Variants of a minibinder against a DUF985 protein

An aspartate in a helix of the target meets the starting binder through both its charge and its backbone, beside a patch of aromatic and proline rings. The target is a DUF985 domain-containing protein from Eubacteriales, and the binder has 68 residues. All structures and outcomes here are computed, not measured.

Target sequence: MAYTAQQLIELLHLSPHPEGGWFVFRESSGRMLPTPPGHAGPRETCSTIYYLLQKGEISRWHQLKATEMWTWHQGGSLEMTLGGTGTAPVPAGTLALGPRLEQGEQFQIMAPADQWQTTRVVDGEFVLVSCVVSPAYDDADCLLPDQPLPNEIYE

Starting binder: LKLGLTKEEAVERLRELAPSKRIIRYAEFLAEADFTDRQLKNYVKNMVHMSSGEDREIFVSVLEELSE

The predicted pose of the binder on its target:
């Protein structure tokens, strides 16, 4: 039986994400690294969340110092737009996450470290994923644009 | 279940304690979002796990007050 977006939000205790969508912290590895290159301090080896994006919601432009793997669980399809490694996002290619393998979608995509990224639903009513960040997510490693960008700029 | 802070009080606490531009942006996000009390508490719990240093201490402080 497939869940609705609202059922997943309730059952998984998802909360709104400042960058857009819905999330919950799941686990971190518990194994600490000394300060990784480019990071502001020590980090665990990895951490993971559940993330849910509904049709019409946006994972807004942001840049992580760590690598982030997105793994598909349920729903439609996402398109992630990468934005390069500069001081502001400049759209530079896309990755497709979803169940339509025959159309070139994948069950897993990797957002490279230091790349700007934004993600939207391109098919279906919502998508549920896991995000694994390595080294582990710390809010200090997440850069937002200097000013909020309108959604139409994300094209 | 009674919470010690309202949403408006939690936003003001984050603004007062903000050591970084990112915390200020989060306070403004919370002011605009239509959270239930449970969603607010869950959000702050998530941020404790996803932050470090002084920022984490601020979120811990807010979470304790939300749980009173």
């Amino acid at each position: 039986m497939a869940y609705t977006a609202q059922q997943l939000i309730e059952l998984l205790h998802l909360s709104p994400h400042p960058e857009g969508g819905w999330f919950v912290f799941r686990e971190s590895s518990g194994r600490m690294l000394p300060t990784p290159p480019g990071h502001a301090g020590p980090r665990e080896t990895c951490s993971t969340i559940y993330y849910l994006l509904q049709k019409g919601e946006i994972s807004r432009w942001h840049q992580l110092k760590a690598t982030e793997m997105w793994t598909w669980h349920q729903g439609g399809s996402l398109e992630m737009t990468l934005g390069g490694t500069g001081t502001a996002p400049v759209p530079a290619g896309t990755l497709a996450l979803g169940p339509r393998l025959e159309q070139g979608e994948q069950f897993q995509i990797m957002a490279p470290a230091d790349q700007w990224q934004t993600t939207r639903v391109v098919d279906g009513e919502f998508v549920l994923v896991s995000c694994v960040v390595s080294p582990a997510y710390d809010d200090a490693d997440c850069l937002l644009p200097d000013q909020p960008l309108p959604n139409e700029i994300y094209e | 279940l009674k919470l010690g802070l309202t949403k408006e009080e939690a936003v003001e606490r984050l603004r007062e304690l903000a050591p970084s531009k990112r915390i200020i942006r989060y306070a403004e996000f919370l002011a605009e979002a239509d959270f239930t009390d449970r969603q607010l508490k869950n959000y702050v719990k998530n941020m404790v796990h996803m932050s470090s240093g002084e920022d984490r201490e601020i979120f811990v402080s807010v979470l304790e007050e939300l749980s009173e």

That aspartate, target Asp139, forms a salt bridge with binder Arg22 and a backbone hydrogen bond with binder Met50. The binder's second helix lies against target Pro16 to Pro18 and Leu144, while its third covers target Phe23 to Phe25. Each mutant is compared with the parent sequence, the best binder so far.

With isoleucine in place of Met50, in the third helix, predicted binding is about the same. The shorter, branched side chain loses target Ile49 but keeps Phe23, Tyr137 and the backbone bond to Asp139, which appears sufficient. Methionine stays.

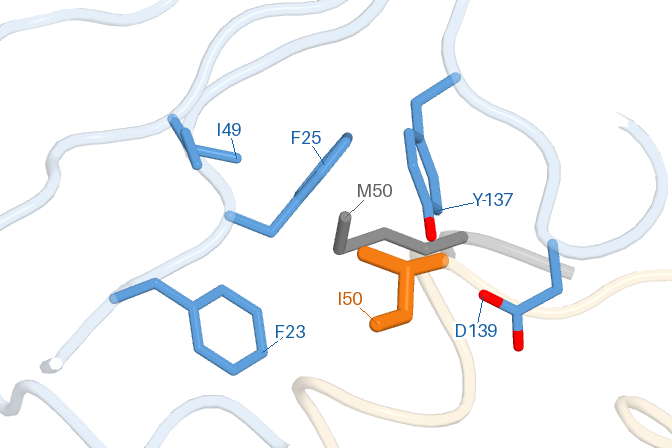
Isoleucine (orange) in place of Met50 (gray), with target Phe23, Phe25, Ile49, Tyr137 and Asp139 in blue. These views use one predicted model apiece and draw its polar contacts as dashes; a bond that most other predictions lack is treated as absent in the text.

Glutamate in place of Phe35, in a binder loop, leaves the modelled interface about as good. The ring rests on target Pro16, whereas glutamate finds no lasting partner, so this contact seems dispensable. The mutation is not kept.

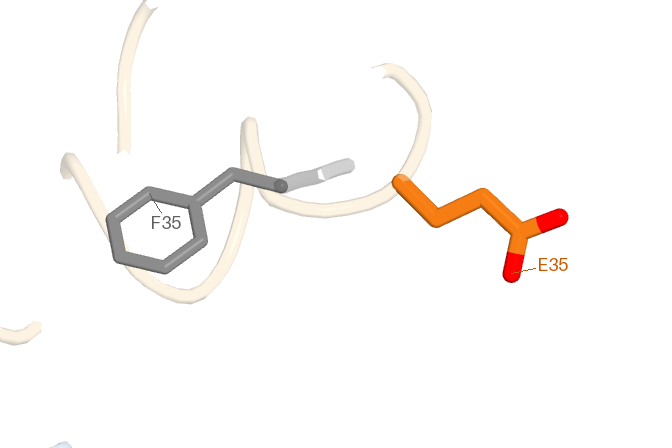
Glutamate in place of Phe35, with the old binder laid onto the new pose.

Methionine in place of Phe29, in the second helix, makes little predicted difference. It covers target Pro16, His17 and Pro18 as the ring does, while binder Tyr43 gains contact with target Pro16, and binder Met47 with target Pro18 and Phe23. The parent sequence stands.

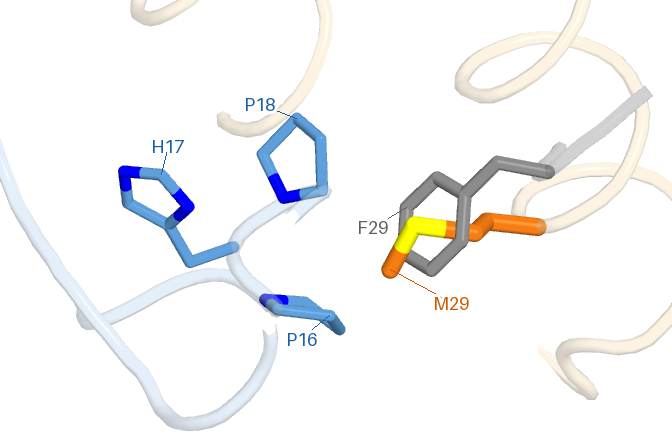
Methionine in place of Phe29, with target Pro16, His17 and Pro18.

The mutant with asparagine in place of Met47, in the third helix, is predicted to bind worse and is dropped. Methionine only grazes target Phe23 and Asp139, and the mutant cannot be placed reliably, so its contacts are unknown. A short polar amide may fit poorly where a hydrophobic side chain sat.

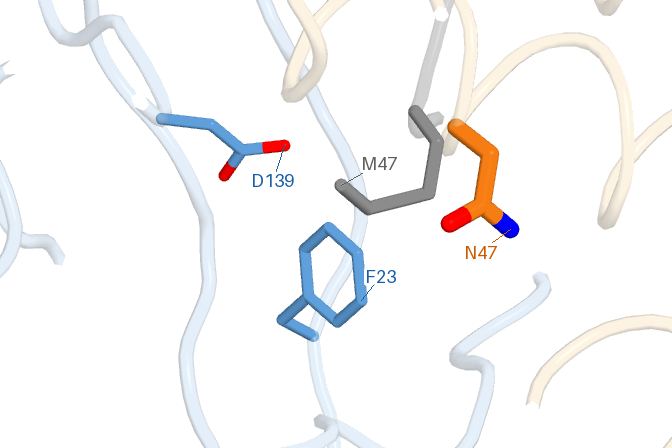
Asparagine in place of Met47, with target Phe23 and Asp139.

With histidine in place of Tyr26, in the second helix, the modelled interface improves greatly. Tyrosine lies against target Pro18, whereas histidine hydrogen-bonds to target Asp139, and a compact donor for this carboxylate plausibly explains the gain. Binder Arg22 trades its Asp139 salt bridge for contact with target Ala140, and target Ser15 exchanges its bond with binder Asn46 for backbone hydrogen bonds with binder Gln39 and Tyr43. This mutant becomes the parent sequence.

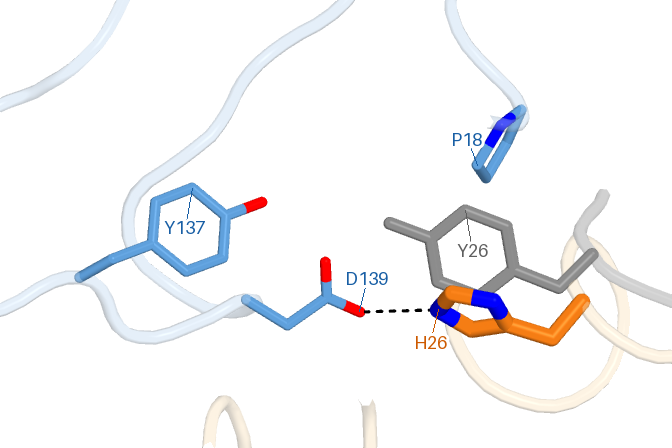
Histidine in place of Tyr26, with target Pro18, Tyr137 and Asp139.

Alanine in place of Ser52, in the loop after the third helix, worsens predicted binding. Serine hydrogen-bonds to target Asp138, which alanine hardly reaches, so the missing hydroxyl is the likely cost. Serine stays.

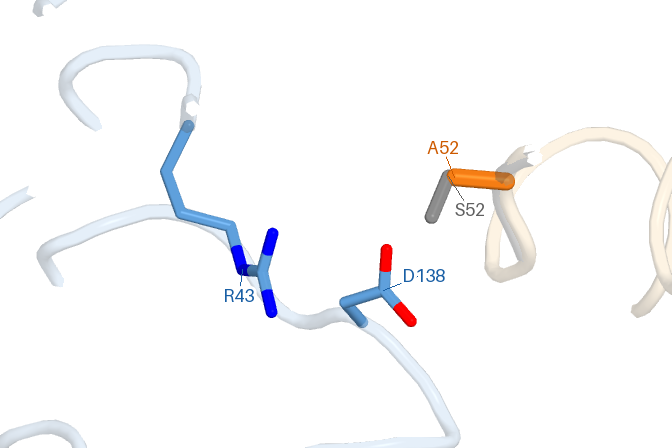
Alanine in place of Ser52, with target Arg43 and Asp138.

Glutamate in place of Asp34 leaves predicted binding level and is not kept. Either acid only brushes target Pro16 from this loop, so the extra length seems to offer nothing.

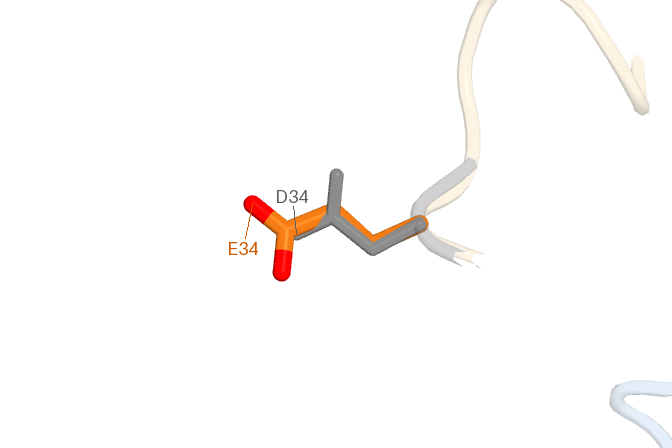
Glutamate in place of Asp34.

With valine in place of Ile58, in the fourth helix, the design is predicted to bind better. Neither residue holds a contact with the target, so the contacts do not explain the gain; the smaller side chain might alter packing within the binder. Val58 joins His26 in the parent sequence.

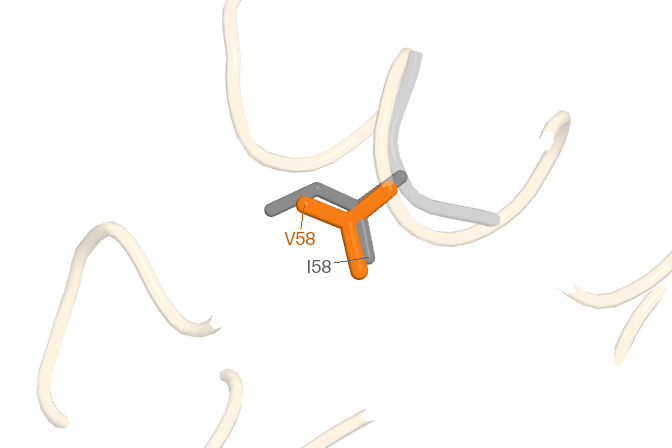
Valine in place of Ile58.

Lysine in place of Arg38, in the third helix, has no clear effect on predicted binding. Both are positively charged and merely skim target His13. Arginine remains.

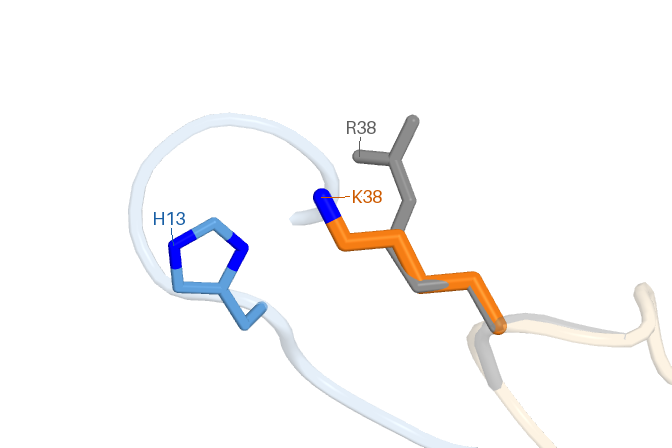
Lysine in place of Arg38, with target His13.

With leucine in place of Lys41, also in the third helix, the modelled interface improves. Neither residue steadily engages the target, and a backbone hydrogen bond between binder Ser52 and target Asp138 disappears, though their side-chain bond persists. These contacts do not account for the gain, but leucine may stabilize the helix. Leu41 is carried forward.

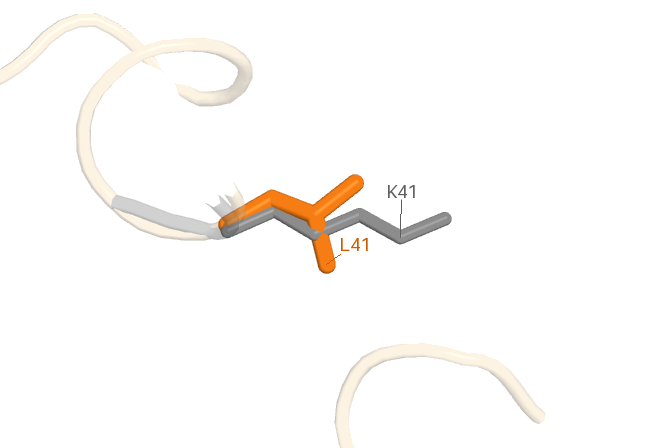
Leucine in place of Lys41.

With lysine in place of Ser51, in the loop after that helix, the modelled interface deteriorates sharply. Serine sits lightly by target Asp138 and Asp139, while lysine presses against Asp139 and forms a salt bridge. Elsewhere, binder Gln39 and Tyr43 lose their backbone bonds to target Ser15, and Gln39 leaves target Pro16. New contacts from binder Asn42, Asn46 and Met47 to target His13, Ser15 and Phe23, respectively, do not compensate. The long side chain may shift the whole binder, and serine is retained.

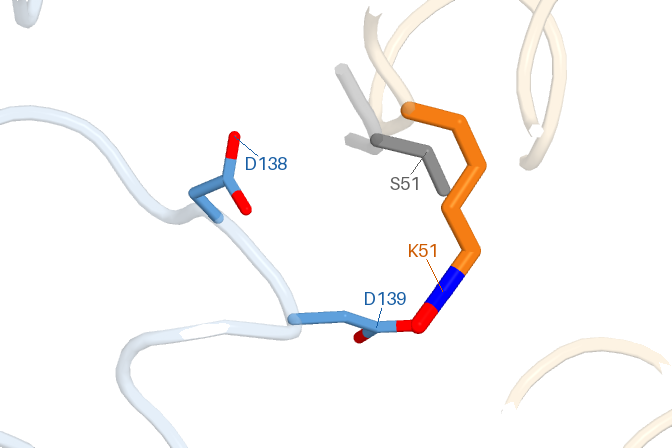
Lysine in place of Ser51, with target Asp138 and Asp139.

Valine in place of Arg25, in the second helix, is predicted to bind about equally and is set aside. Contact with target Leu144 fades. Binder Arg22 leaves target Ala140 for a salt bridge and a hydrogen bond with Asp139, against which binder His26 now also packs, so the changes may cancel.

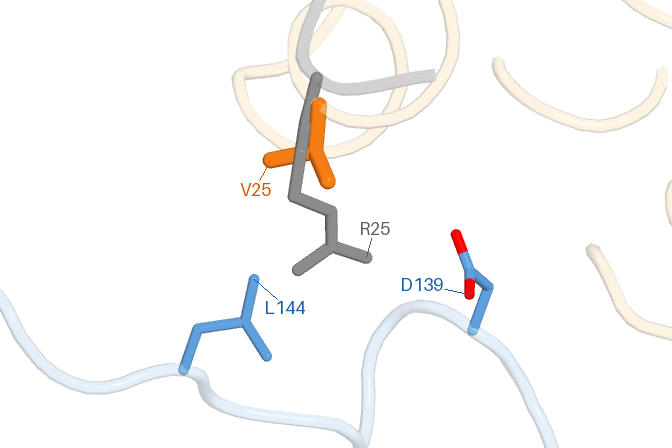
Valine in place of Arg25, with target Asp139 and Leu144.

Threonine in place of Ser52 holds predicted binding steady. It preserves the hydrogen bond to target Asp138 and adds some packing there. Together with the alanine mutant, this suggests that the hydroxyl is what matters. The parent sequence keeps serine.

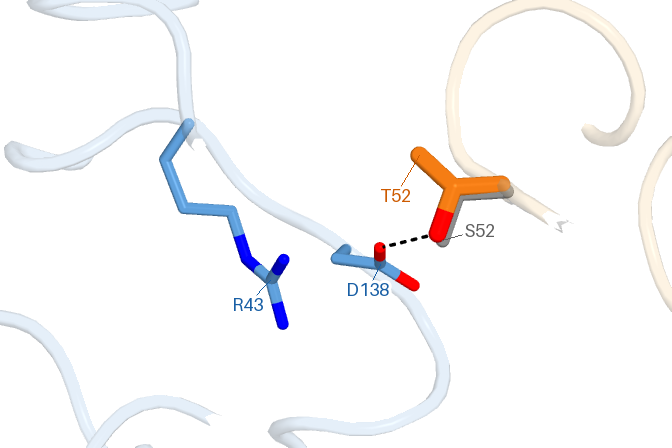
Threonine in place of Ser52, with target Arg43 and Asp138.

The mutant with methionine in place of His26 is predicted to bind worse. Methionine touches target Asp139 but cannot donate histidine's hydrogen bond, which probably explains the decline. Binder Tyr43 also stops packing against target Ser15, and relief of the like-charge approach between binder Asp55 and target Asp139 does not make up the difference. Histidine stays.

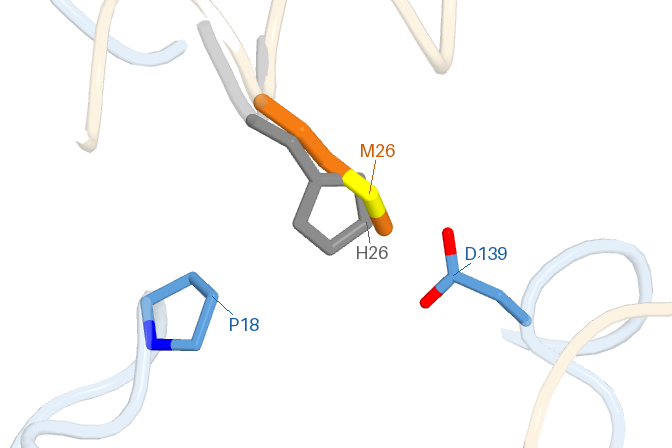
Methionine in place of His26, with target Pro18 and Asp139.

With tyrosine in place of Met47, the modelled interface is no better or worse. The ring keeps methionine's present contact with target Asp139 and adds Pro18 and Phe23, but binder Met50 loses target Ile49. The position seems to accept a large aromatic more readily than asparagine. The mutation is not adopted.

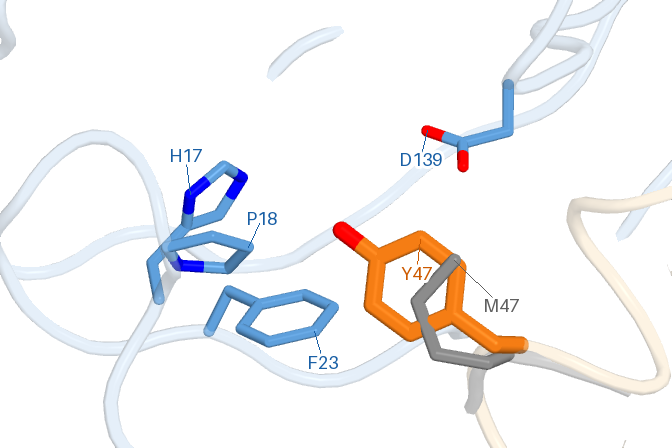
Tyrosine in place of Met47, with target His17, Pro18, Phe23 and Asp139.

Leucine in place of Ser67 is neutral for predicted binding and is not kept. At this end of the fourth helix, neither side chain has a stable partner on the target.

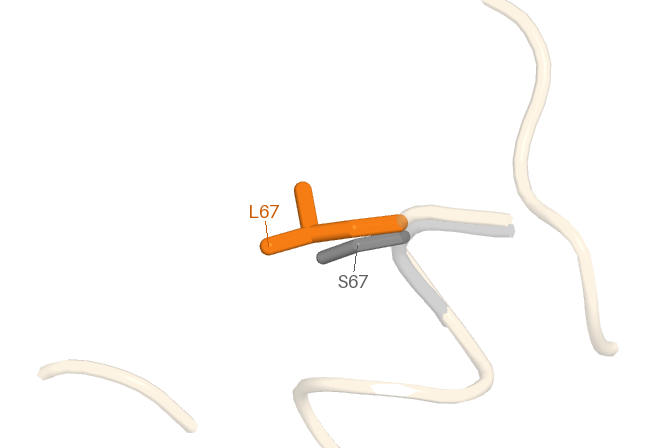
Leucine in place of Ser67.

Methionine in place of Phe35 gives much the same predicted binding. It takes over the ring's contact with target Pro16, and binder Met47 picks up target Phe23. As with glutamate, the position appears permissive. Phenylalanine remains.

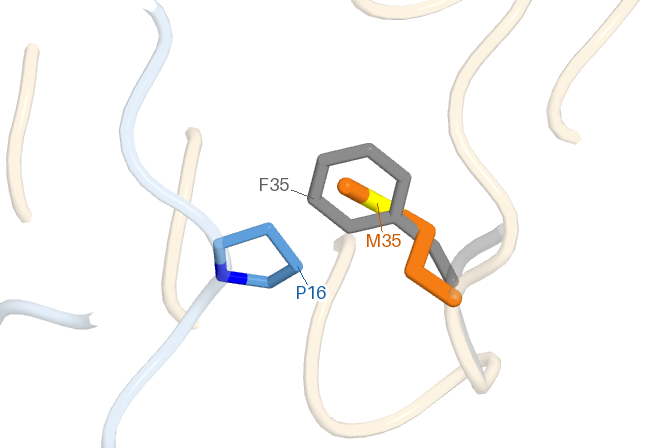
Methionine in place of Phe35, with target Pro16.

Glutamine in place of His49, in the third helix, is predicted to bind about as well. Both lie against target Phe25, so this contact apparently needs no ring. The parent sequence is unchanged.

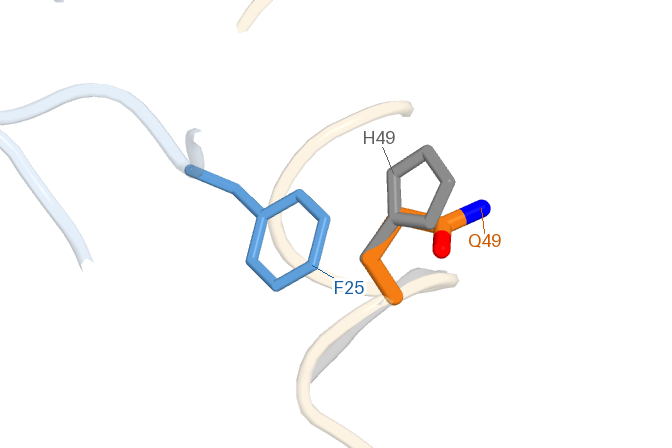
Glutamine in place of His49, with target Phe25.

With methionine in place of Phe29, now in the current parent sequence, the modelled interface deteriorates. Methionine keeps target Pro18 but loses Pro16 and His17, while binder His26 gains contact with Pro18. The same mutation is neutral in the starting binder, where it covers the whole stretch, so lost coverage is the likely cause. Which intervening mutation changes the response is not resolved. Phenylalanine stays.

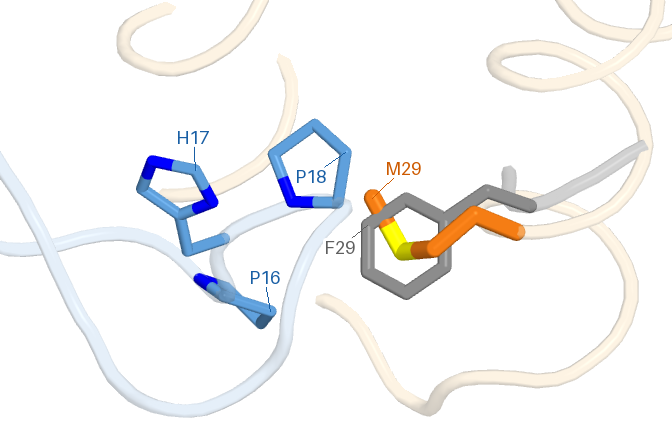
Methionine in place of Phe29, with target Pro16, His17 and Pro18.

The best design combines histidine in place of Tyr26, leucine in place of Lys41 and valine in place of Ile58. It is predicted to bind far better than the start, and its interface is modelled with confidence.

Final binder: LKLGLTKEEAVERLRELAPSKRIIRHAEFLAEADFTDRQLLNYVKNMVHMSSGEDREVFVSVLEELSE

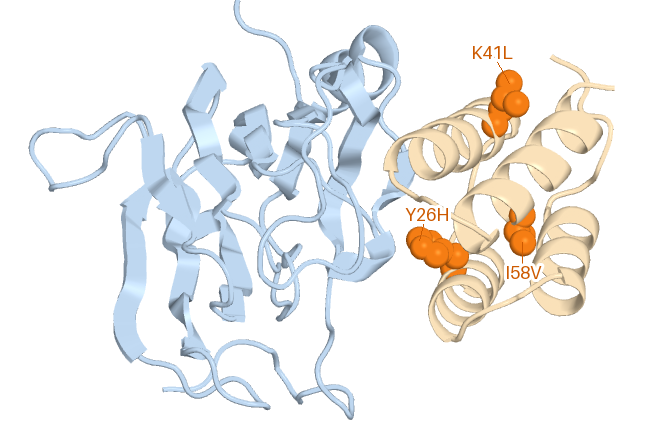
The final complex, with the target pale blue, the binder pale orange, and the changed side chains His26, Leu41 and Val58 as orange spheres.

The predictions favor compact hydrogen-bond donors facing the target's acidic pair: histidine at binder position 26 for Asp139, and serine or threonine at 52 for Asp138. They favor phenylalanine at 29 across target Pro16 to Pro18, and a hydrophobic residue at 50 against target Phe23 and Tyr137. Position 47 accepts methionine or tyrosine. Binder Gln39, Tyr43 and Asn46 complete the modelled interface around target Ser15 and Phe23 to Phe25, and binder Arg22 meets target Asp139 and Ala140, though none of these is varied. Away from the target, leucine at 41 and valine at 58 are favored for unclear reasons, while positions 25, 34, 35, 38, 49 and 67 tolerate the mutations tried.

The predictions disfavor losing the hydrogen bonds at 26 or 52, asparagine at 47, and reduced coverage at 29. Above all they disfavor lysine in place of the small Ser51, where a new salt bridge comes with the loss of backbone hydrogen bonds elsewhere in the site.